# Reading a cupin surface, one substitution at a time

The patch this binder covers is mostly the open face of a beta-sheet. Greasy side chains, Val50, Met71, Val76 and Phe97, line its middle. Charged ones, Arg46, Arg67 and Glu99, sit among them, and loops carrying His74 and Tyr117 lie at the edges. The target is a sugar 3,4-ketoisomerase, a QdtA cupin domain-containing protein from an Actinomycetes bacterium.

The binder is a 63-residue minibinder. Two helices lie across the sheet, and a short C-terminal tail reaches the loops, where the binder's Asp62 pairs with the target's Arg46. Every structure and every outcome here is computed by a model that scores predicted interfaces; nothing has been measured.

Each step tests its substitutions on the parent, the best design so far. A design that is predicted to do better becomes the new parent.

Target sequence: MKPTQVVVMIDDDAARGRLVATELTTMPFPVKRLFFVSAPGHPVTRGGHVTTCEELVCLISGSALIRTSVMHEHVVQTTEHLLSRAGDSCVLSEGTFIEYELQTPTSEILVFASDTYQPLRSERIPSDD

Starting binder, the first parent: DEEELNRRGREAFLAHLRAKLPELNRLKEKVSPAEAARLDRTLNLEGAEYYREARGTDAPPDQ

Computed backbone of the complex, before any changes:
Amino acid sequence: MKPTQVVVMIDDDAARGRLVATELTTMPFPVKRLFFVSAPGHPVTRGGHVTTCEELVCLISGSALIRTSVMHEHVVQTTEHLLSRAGDSCVLSEGTFIEYELQTPTSEILVFASDTYQPLRSERIPSDD
Amino acid sequence: DEEELNRRGREAFLAHLRAKLPELNRLKEKVSPAEAARLDRTLNLEGAEYYREARGTDAPPDQ
């Protein structure tokens, strides 16, 4: 896996705290939404859903493993993207099953998305059953 | 344990995908690349439901 070009700058200074900055025009897609996912004092895996748009996942602190699974060319492919340094990023395509594994008690990721929140159940629920 | 529930969900997802692979691959041989990609996404969405059911929670997915 080639690392994603650094788009989110993180300046972490013990005396002055952390600055997280990005110029939205440098994102690989137009950003319509962002959200943070933070560990609650112990490792945790979140996600477990299929993306409805493009996402850029950036590590803010700690360590995160982004696990993706997709049907491609007749097989199930599972790929892991280890984000181990602040600012490490990966880009996820629409239609990908994803999990965000926050590996330390204080791990945190910031996710940029190319569309507004789209609940999967609403889009999938049969109409008259 | 939250991590065990996630593991059960992931295993249910993968089991569903693997069970459906032979039928899906047969269907994909007879359709356009665009429709084949749609079938892949449909299978992933079905699998995501198995993930949620095996976890035993009704919480909305993270996005």

## p.Tyr51Arg

Q: Tyr51, on the binder's helix 2, packs against the target's Gly48 and Phe97. Identify the impact of p.Tyr51Arg on the predicted binding strength of this binder.

A: Binding strength is predicted to decrease, so the parent stays. The model doesn't place Arg51 reliably, so there are no new contacts to read. A likely reason is the loss of an aromatic ring beside Phe97.

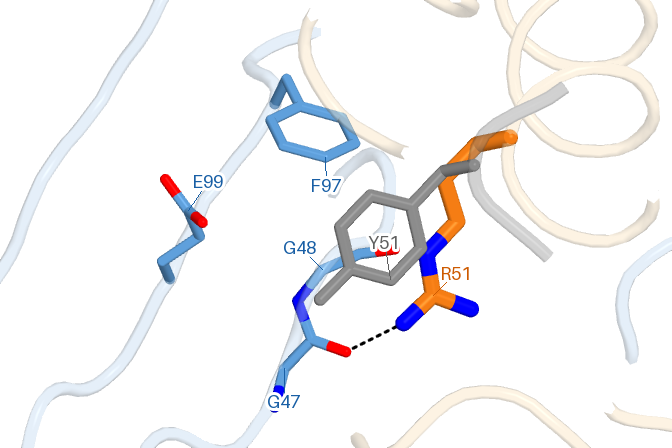
p.Tyr51Arg, with the old side chain in gray, the new one in orange and the target's Gly47, Gly48, Phe97 and Glu99 in blue. The close-ups each come from a single predicted structure, whose polar contacts are dashed; the text follows the consensus of the predictions, so the two can differ.

## p.Glu3Thr/p.Leu21Lys/p.Tyr51Ala

Q: Three binder residues change. Glu3 hydrogen-bonds to the target's Thr45, both backbone and side chain; Leu21 packs on Met71; Tyr51 covers Gly48 and Phe97. Tell me plainly whether p.Glu3Thr/p.Leu21Lys/p.Tyr51Ala is predicted to help or harm the binder's binding.

A: It harms, by prediction, and the parent is kept. The new interface isn't modelled with confidence. Lys21 would bring a charge towards greasy Met71 and Ala51 would remove a ring, but the step can't say which substitution matters.

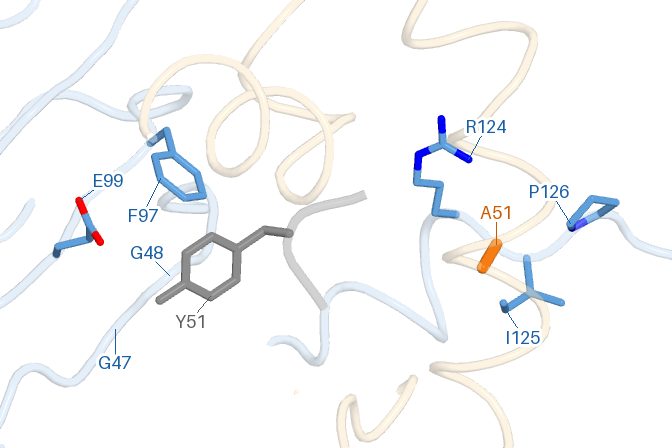
p.Tyr51Ala laid onto the earlier design's pose, near the target's Gly47, Gly48, Phe97, Glu99, Arg124, Ile125 and Pro126.

## p.Arg10Met/p.Leu17Ile/p.Leu21Tyr

Q: All three positions lie on the binder's helix 1. Arg10 forms a salt bridge with the target's Glu99 while sitting close to Arg67, a like charge. Leu17 packs on Val76, and Leu21 on Met71. After p.Arg10Met/p.Leu17Ile/p.Leu21Tyr, does the binder bind the target more or less avidly?

A: Less avidly, the model predicts, so the parent is unchanged. No dependable new contacts emerge. Met10 has no charge to offer Glu99, which may contribute, though the three changes can't be separated.

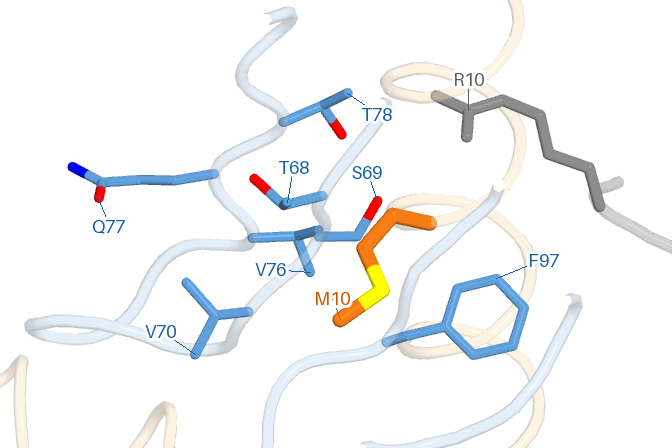
p.Arg10Met laid onto the earlier design's pose, with the target's Thr68, Ser69, Val70, Val76, Gln77, Thr78 and Phe97.

## p.Pro61Tyr/p.Gln63Tyr

Q: Both residues are in the binder's tail. Pro61 packs on the target's His49. Gln63 lies against His49 and Tyr117, and its backbone hydrogen-bonds to Arg33. Is complex formation with the target predicted to be favoured or disfavoured by p.Pro61Tyr/p.Gln63Tyr?

A: Neither; predicted formation is about the same, and the parent stays. Tyr61 now packs on Tyr117. Tyr63 packs on Phe35 and Tyr117, and its backbone bonds to Tyr100 instead of Arg33. Elsewhere, the binder's Thr42 gains a hydrogen bond to Glu123, and Asp62 packs on His49. The tail seems to trade one set of contacts for another.

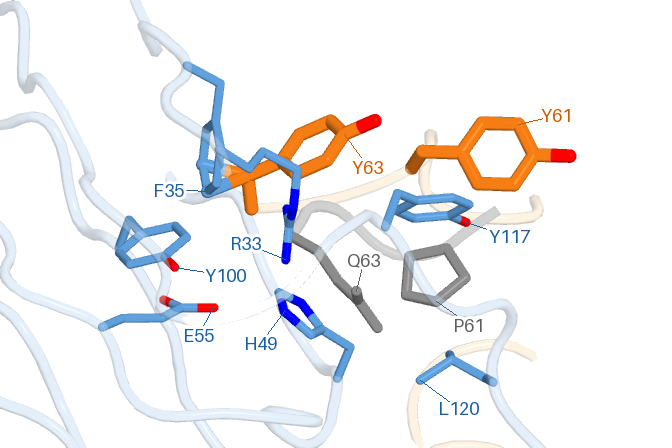
p.Pro61Tyr/p.Gln63Tyr beside the target's Arg33, Phe35, His49, Glu55, Tyr100, Tyr117 and Leu120.

## p.Ala48Val

Q: Ala48, on the binder's helix 2, packs on the target's Phe97. Identify the impact of p.Ala48Val on the binder's predicted binding strength.

A: Binding strength is predicted to decrease, and the parent remains. Val48 has no reliable modelled position. Valine is bulkier than alanine, so the helix may have little room to spare here.

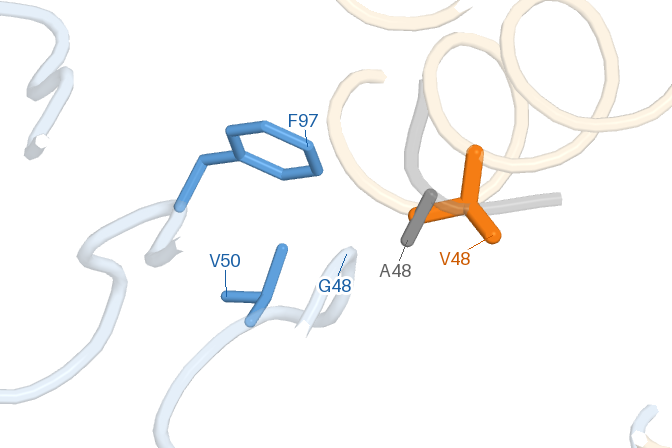
p.Ala48Val near the target's Gly48, Val50 and Phe97.

## p.Asn44Lys

Q: Asn44, also on helix 2, hydrogen-bonds to the backbone of the target's Gly95. Tell me plainly whether p.Asn44Lys is predicted to help or harm the binder's binding.

A: Neither, really: the prediction is about level, so the parent holds. Lys44 keeps the hydrogen bond to Gly95 and adds packing on Val50, Val70, Met71 and Gly95, while the binder's Arg41 loses its contact with Gly95. Placing a charge among greasy side chains may offset the extra packing.

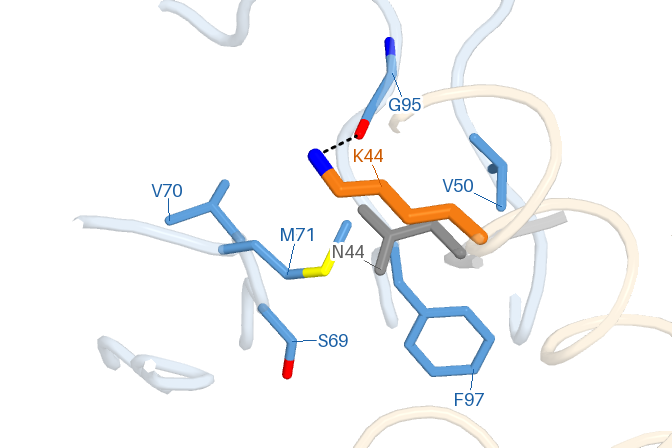
p.Asn44Lys among the target's Val50, Ser69, Val70, Met71, Gly95 and Phe97.

## p.Arg10Asp/p.Phe13Trp/p.Gln63Tyr

Q: In the binder, Arg10 pairs with the target's Glu99, Phe13 packs on Ser69 and Phe97, and Gln63 touches His49 and Tyr117, with a backbone hydrogen bond to Arg33. After p.Arg10Asp/p.Phe13Trp/p.Gln63Tyr, does the binder bind the target more or less avidly?

A: Less avidly, by prediction, and the parent is retained. The model can't settle the new side chains. Asp10 would set a negative charge near negative Glu99, a plausible cost, but the blame can't be assigned within the trio.

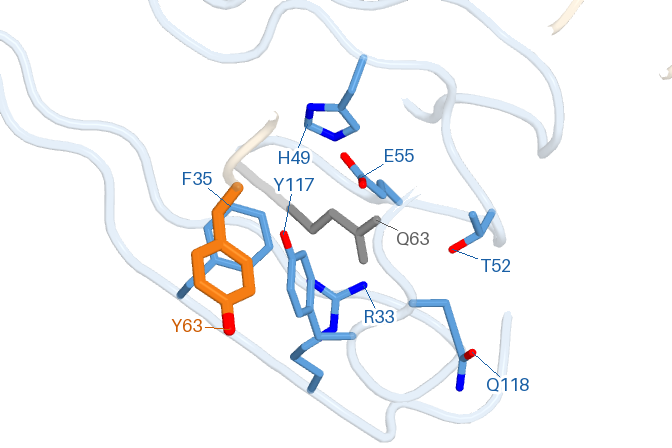
p.Gln63Tyr with the target's Arg33, Phe35, His49, Thr52, Glu55, Tyr117 and Gln118.

## p.Lys28Trp/p.Gln63Met

Q: The binder's Lys28, on helix 1, makes only slight contact with the target's Glu73. Gln63 has the tail contacts described above. Is complex formation predicted to be favoured or disfavoured by p.Lys28Trp/p.Gln63Met?

A: Disfavoured, according to the model, so the parent stays in place. The new contacts are too uncertain to interpret. Trp28 gives up a positive charge near Glu73, which may matter, but Met63 changes at the same time.

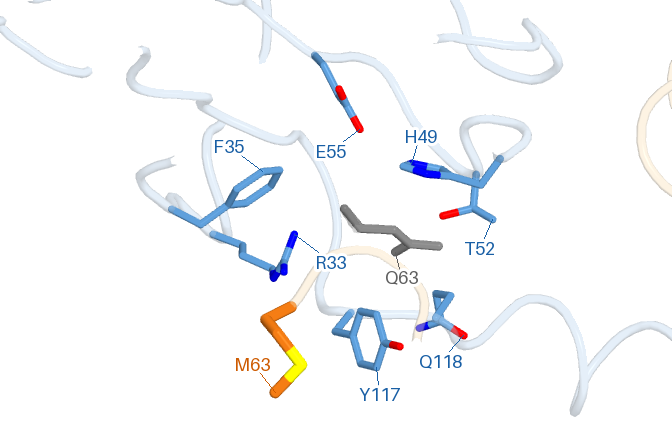
p.Gln63Met laid onto the earlier design's pose, with the target's Arg33, Phe35, His49, Thr52, Glu55, Tyr117 and Gln118.

## p.Tyr51Lys

Q: Here Tyr51, the binder residue resting on the target's Gly48 and Phe97, changes alone. Identify the impact of p.Tyr51Lys on the predicted binding strength.

A: Binding strength is predicted to decrease, and the parent carries on. Lys51 can't be placed with confidence. As with arginine, a flexible charged chain replaces an aromatic ring, which probably suits Phe97 less well.

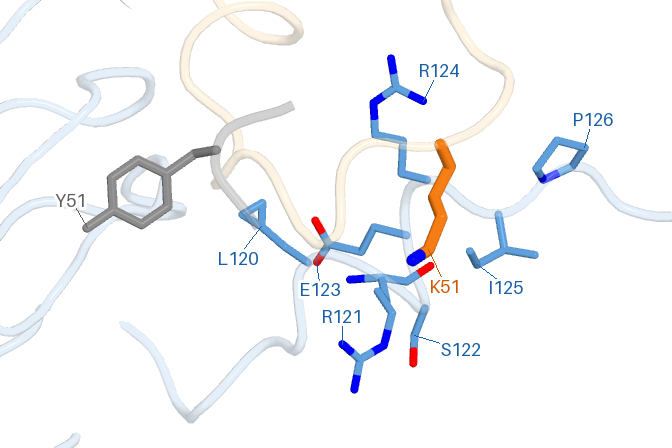
p.Tyr51Lys laid onto the earlier design's pose, with the target's Leu120, Arg121, Ser122, Glu123, Arg124, Ile125 and Pro126.

## p.Glu2Asp/p.Asn6Thr

Q: Near the start of the binder's helix 1, Glu2 has no lasting contact with the target, while Asn6 packs on Thr45 and hydrogen-bonds to its backbone. Tell me plainly whether p.Glu2Asp/p.Asn6Thr is predicted to help or harm the binder's binding.

A: It helps, by prediction, and this design becomes the parent. Asp2 packs on Val44 and hydrogen-bonds to the backbone of Thr45; Thr6 keeps only the packing on Thr45. The binder's Glu49 gains a salt bridge with Arg124, and Arg55 a hydrogen bond to Thr45's backbone. Glu3 loses its bond to Thr45's side chain, and Arg41 its contact with Gly95. The new polar contacts may explain the gain, but the pair can't be split.

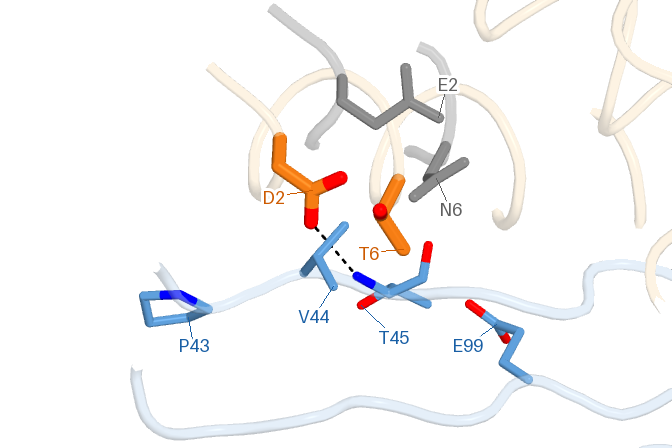
p.Glu2Asp/p.Asn6Thr beside the target's Pro43, Val44, Thr45 and Glu99.

## p.Glu46Gln

Q: In the new parent, the binder's Glu46 packs on the target's Arg124 and Ile125 and hydrogen-bonds to the backbone of Ile125. After p.Glu46Gln, does the binder bind the target more or less avidly?

A: Less avidly, it is predicted, so the parent stands. Gln46 only grazes Ile125 and Pro126. Nearby, the binder's Arg26 loses a salt bridge with Asp128, Leu27 its contact with Pro126, and Leu43 its contact with Ile125. Glutamine lacks the negative charge that suits Arg124, a likely part of the loss.

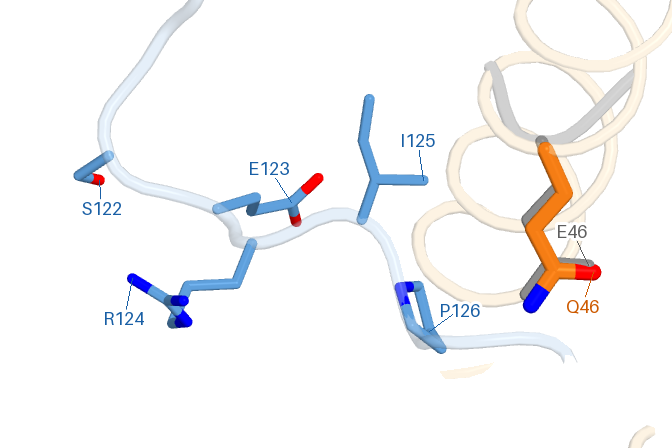
p.Glu46Gln near the target's Ser122, Glu123, Arg124, Ile125 and Pro126.

## p.Leu21Glu

Q: The binder's Leu21 now packs on the target's Met71, His74 and Val75. Is complex formation predicted to be favoured or disfavoured by p.Leu21Glu?

A: Disfavoured, in the model's view, and the parent is kept. Glu21 still touches Met71 and His74 but loses Val75, and the binder's Asp40 loses Met71. Arg41 regains Gly95, while Thr42 packs on Arg124 and hydrogen-bonds to Glu123. Those gains don't appear to compensate for a charge set against greasy Met71.

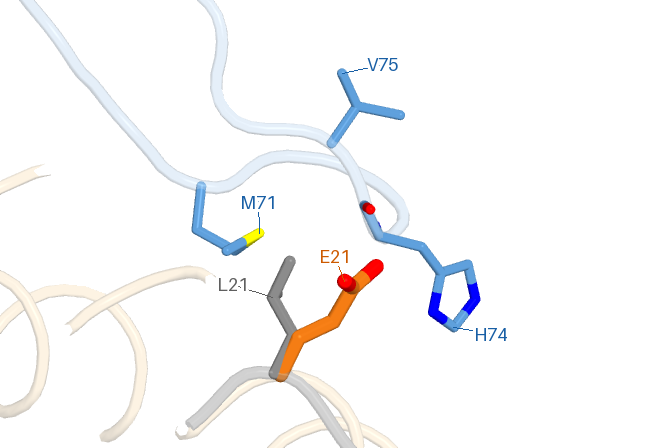
p.Leu21Glu against the target's Met71, His74 and Val75.

## p.Lys20Asp/p.Glu46Met/p.Arg55Val

Q: The binder's Lys20 lightly touches the target's Ile125, Glu46 engages Arg124 and Ile125, and Arg55 hydrogen-bonds to the backbone of Thr45. Identify the impact of p.Lys20Asp/p.Glu46Met/p.Arg55Val on predicted binding strength.

A: Binding strength is predicted to decrease by a large margin, leaving the parent as it was. No new contact can be trusted. Met46 lacks the charge for Arg124, and Val55 can't make a side-chain hydrogen bond; either could contribute.

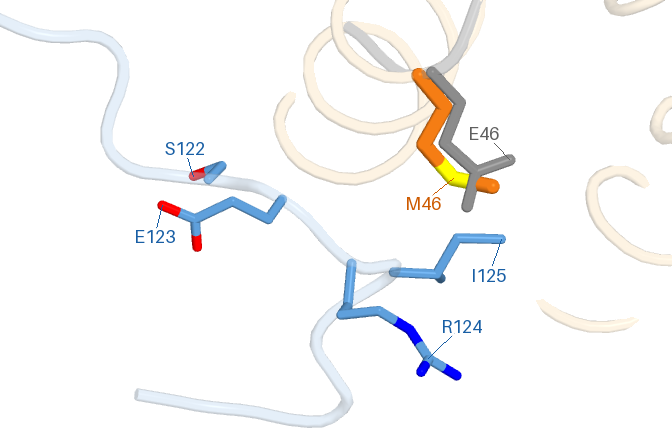
p.Glu46Met near the target's Ser122, Glu123, Arg124 and Ile125.

## p.Leu21Ile/p.Asn25Tyr

Q: On the binder's helix 1, Leu21 packs on the target's Met71, His74 and Val75, and Asn25 lightly touches Glu73 and His74. Tell me plainly whether p.Leu21Ile/p.Asn25Tyr is predicted to help or harm the binder's binding.

A: It harms, and the predicted drop is large, so the parent remains. The modelled contacts are too unsure to explain it. Tyr25 is much bulkier than asparagine, so crowding is possible, but Ile21 could also be at fault.

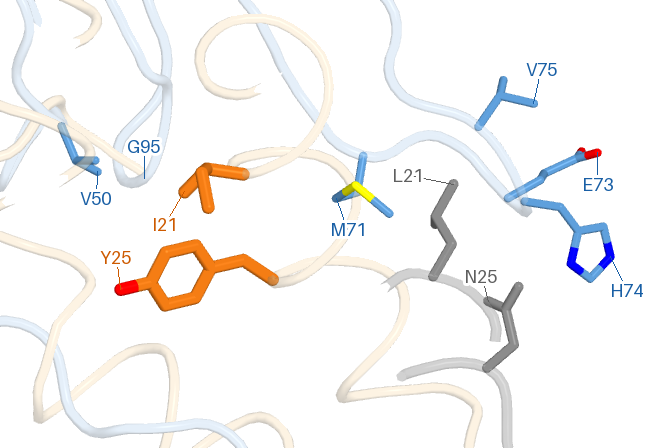
p.Leu21Ile/p.Asn25Tyr laid onto the earlier design's pose, with the target's Val50, Met71, Glu73, His74, Val75 and Gly95.

## p.Asn44Leu

Q: Asn44 of the binder still hydrogen-bonds to the backbone of the target's Gly95. After p.Asn44Leu, does the binder bind the target more or less avidly?

A: Far more avidly, the model predicts, and this design becomes the parent. Leu44 gives up the hydrogen bond and packs on Met71. Other binder contacts disappear: Leu17 with Met71, Arg26 with Asp128, and Glu46 with Arg124. A nonpolar side chain suits this greasy spot, though the contacts alone don't account for so large a gain.

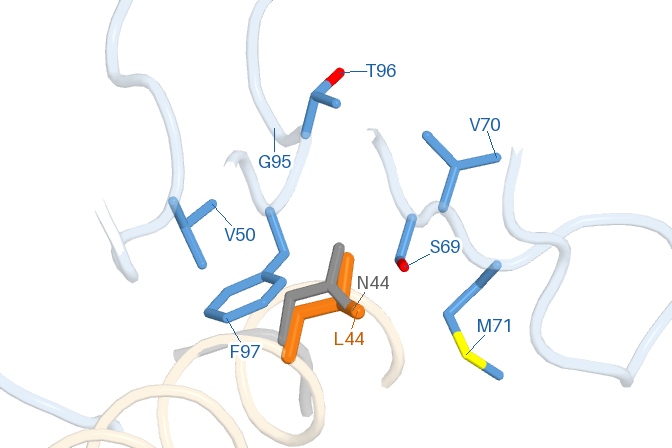
p.Asn44Leu with the target's Val50, Ser69, Val70, Met71, Gly95, Thr96 and Phe97.

## p.Leu14Glu/p.Glu46Gln/p.Gln63His

Q: In this parent, the binder's Leu14 packs on the target's Val76 and Glu46 only skims Arg124. Gln63 hydrogen-bonds to Arg33 and His49 and packs on Phe35, His49 and Tyr117. Is complex formation predicted to be favoured or disfavoured by p.Leu14Glu/p.Glu46Gln/p.Gln63His?

A: Favoured, by prediction, and the trio is carried into the new parent. Glu14 has no lasting contact, Gln46 skims Ile125, and His63 packs on Phe35 and Tyr117. The binder's Arg10 gains packing on Glu99 and a salt bridge with Glu101. Leu44 moves from Met71 to Val76, and Leu43 loses Met71. An aromatic His63 suits its two aromatic neighbours, but no single substitution can claim the gain.

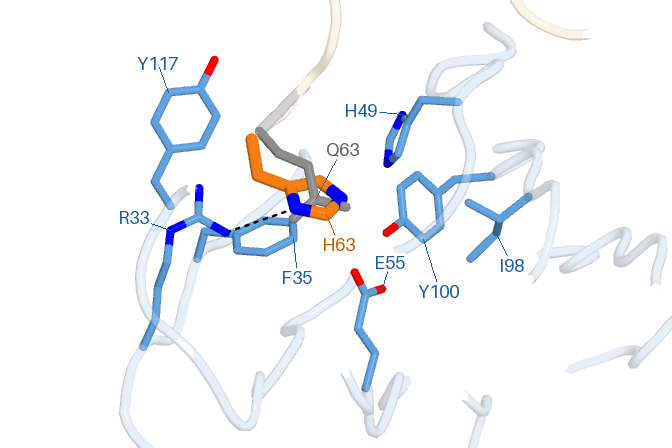
p.Gln63His near the target's Arg33, Phe35, His49, Glu55, Ile98, Tyr100 and Tyr117.

## p.Leu21Phe/p.Leu44Ile

Q: The binder's Leu21 packs on the target's Met71, and Leu44 on Val76. Identify the impact of p.Leu21Phe/p.Leu44Ile on predicted binding strength.

A: Binding strength is predicted to decrease sharply, so the parent stays. Yet packing grows: Phe21 touches Met71, His74 and Val75; Ile44 touches Val50, Val70, Met71 and Phe97; and Leu43 regains Met71. What disappears is polar: Arg10's salt bridge with Glu101, and hydrogen bonds from Asn25 and Lys28 to the backbones of His74 and Glu73. Those losses may outweigh the added grease.

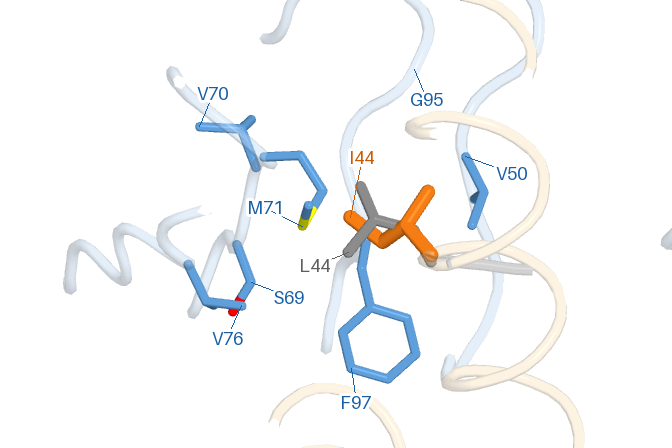
p.Leu44Ile among the target's Val50, Ser69, Val70, Met71, Val76, Gly95 and Phe97.

## p.Leu21Gln/p.Leu43Phe/p.Leu45Val

Q: In the binder, Leu21 packs on the target's Met71, Leu43 lightly touches Met71 and Val76, and Leu45 packs on Val50 and Ser122. Tell me plainly whether p.Leu21Gln/p.Leu43Phe/p.Leu45Val is predicted to help or harm the binder's binding.

A: Neither, really; the prediction is about even, and the parent is unchanged. Gln21 hydrogen-bonds to the backbone of His74, Phe43 packs on Met71 and Ile125, and Val45 keeps both of Leu45's contacts. The binder's Pro61 gains His49, while Asn25 loses its hydrogen bond to His74. Gains and losses may roughly cancel.

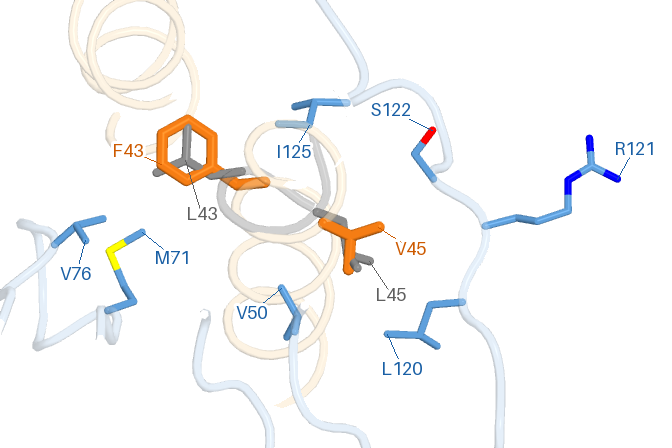
p.Leu43Phe/p.Leu45Val with the target's Val50, Met71, Val76, Leu120, Arg121, Ser122 and Ile125.

## The design that stands

The best design is the parent set by p.Leu14Glu/p.Glu46Gln/p.Gln63His, which also carries p.Glu2Asp, p.Asn6Thr and p.Asn44Leu. It is predicted to bind far better than the starting binder.

Final binder: DDEELTRRGREAFEAHLRAKLPELNRLKEKVSPAEAARLDRTLLLQGAEYYREARGTDAPPDH

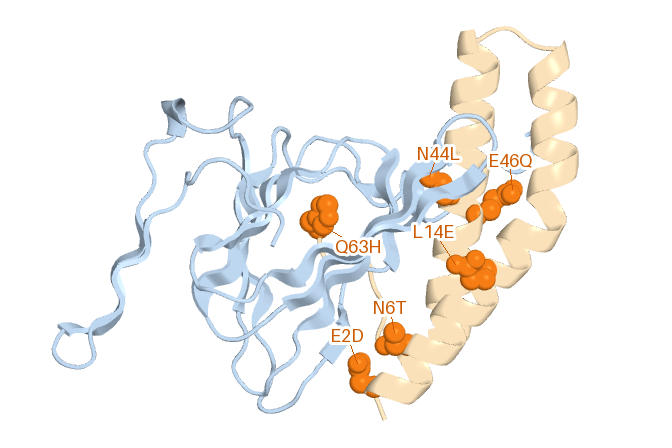
The whole final complex, with the target in pale blue, the binder in pale orange and the side chains that differ from the start as orange spheres.

## What this target wants from a binder

At the sheet's greasy centre, the predictions favor fitted nonpolar side chains. Position 44 is the clearest case: leucine is far ahead of asparagine, while lysine only matches asparagine. Isoleucine appears only alongside p.Leu21Phe, in a step that falls sharply, so its own effect is unknown. At position 21, leucine is the safest choice. Glutamate alone is worse, and no other replacement tried there comes out ahead, though all of those came in groups.

Beside Phe97, keep Tyr51: arginine and lysine each do worse alone, and alanine does worse in a group. Keep Ala48 small, since valine is predicted to weaken binding.

Charge should match its surroundings. Arg10 faces Glu99 and Glu101, and both groups that replace it do worse. At position 46, glutamate beats glutamine when it firmly engages Arg124, but glutamine is tolerated within a better trio once that contact has faded.

At the edges, Asp2 and Thr6 work as a pair around Val44 and Thr45, and His63 fits between Phe35 and Tyr117, although its own contribution is unproven. What the predictions warn against is charge on the greasy centre, extra bulk where the helix sits close, and new packing bought at the price of salt bridges and hydrogen bonds.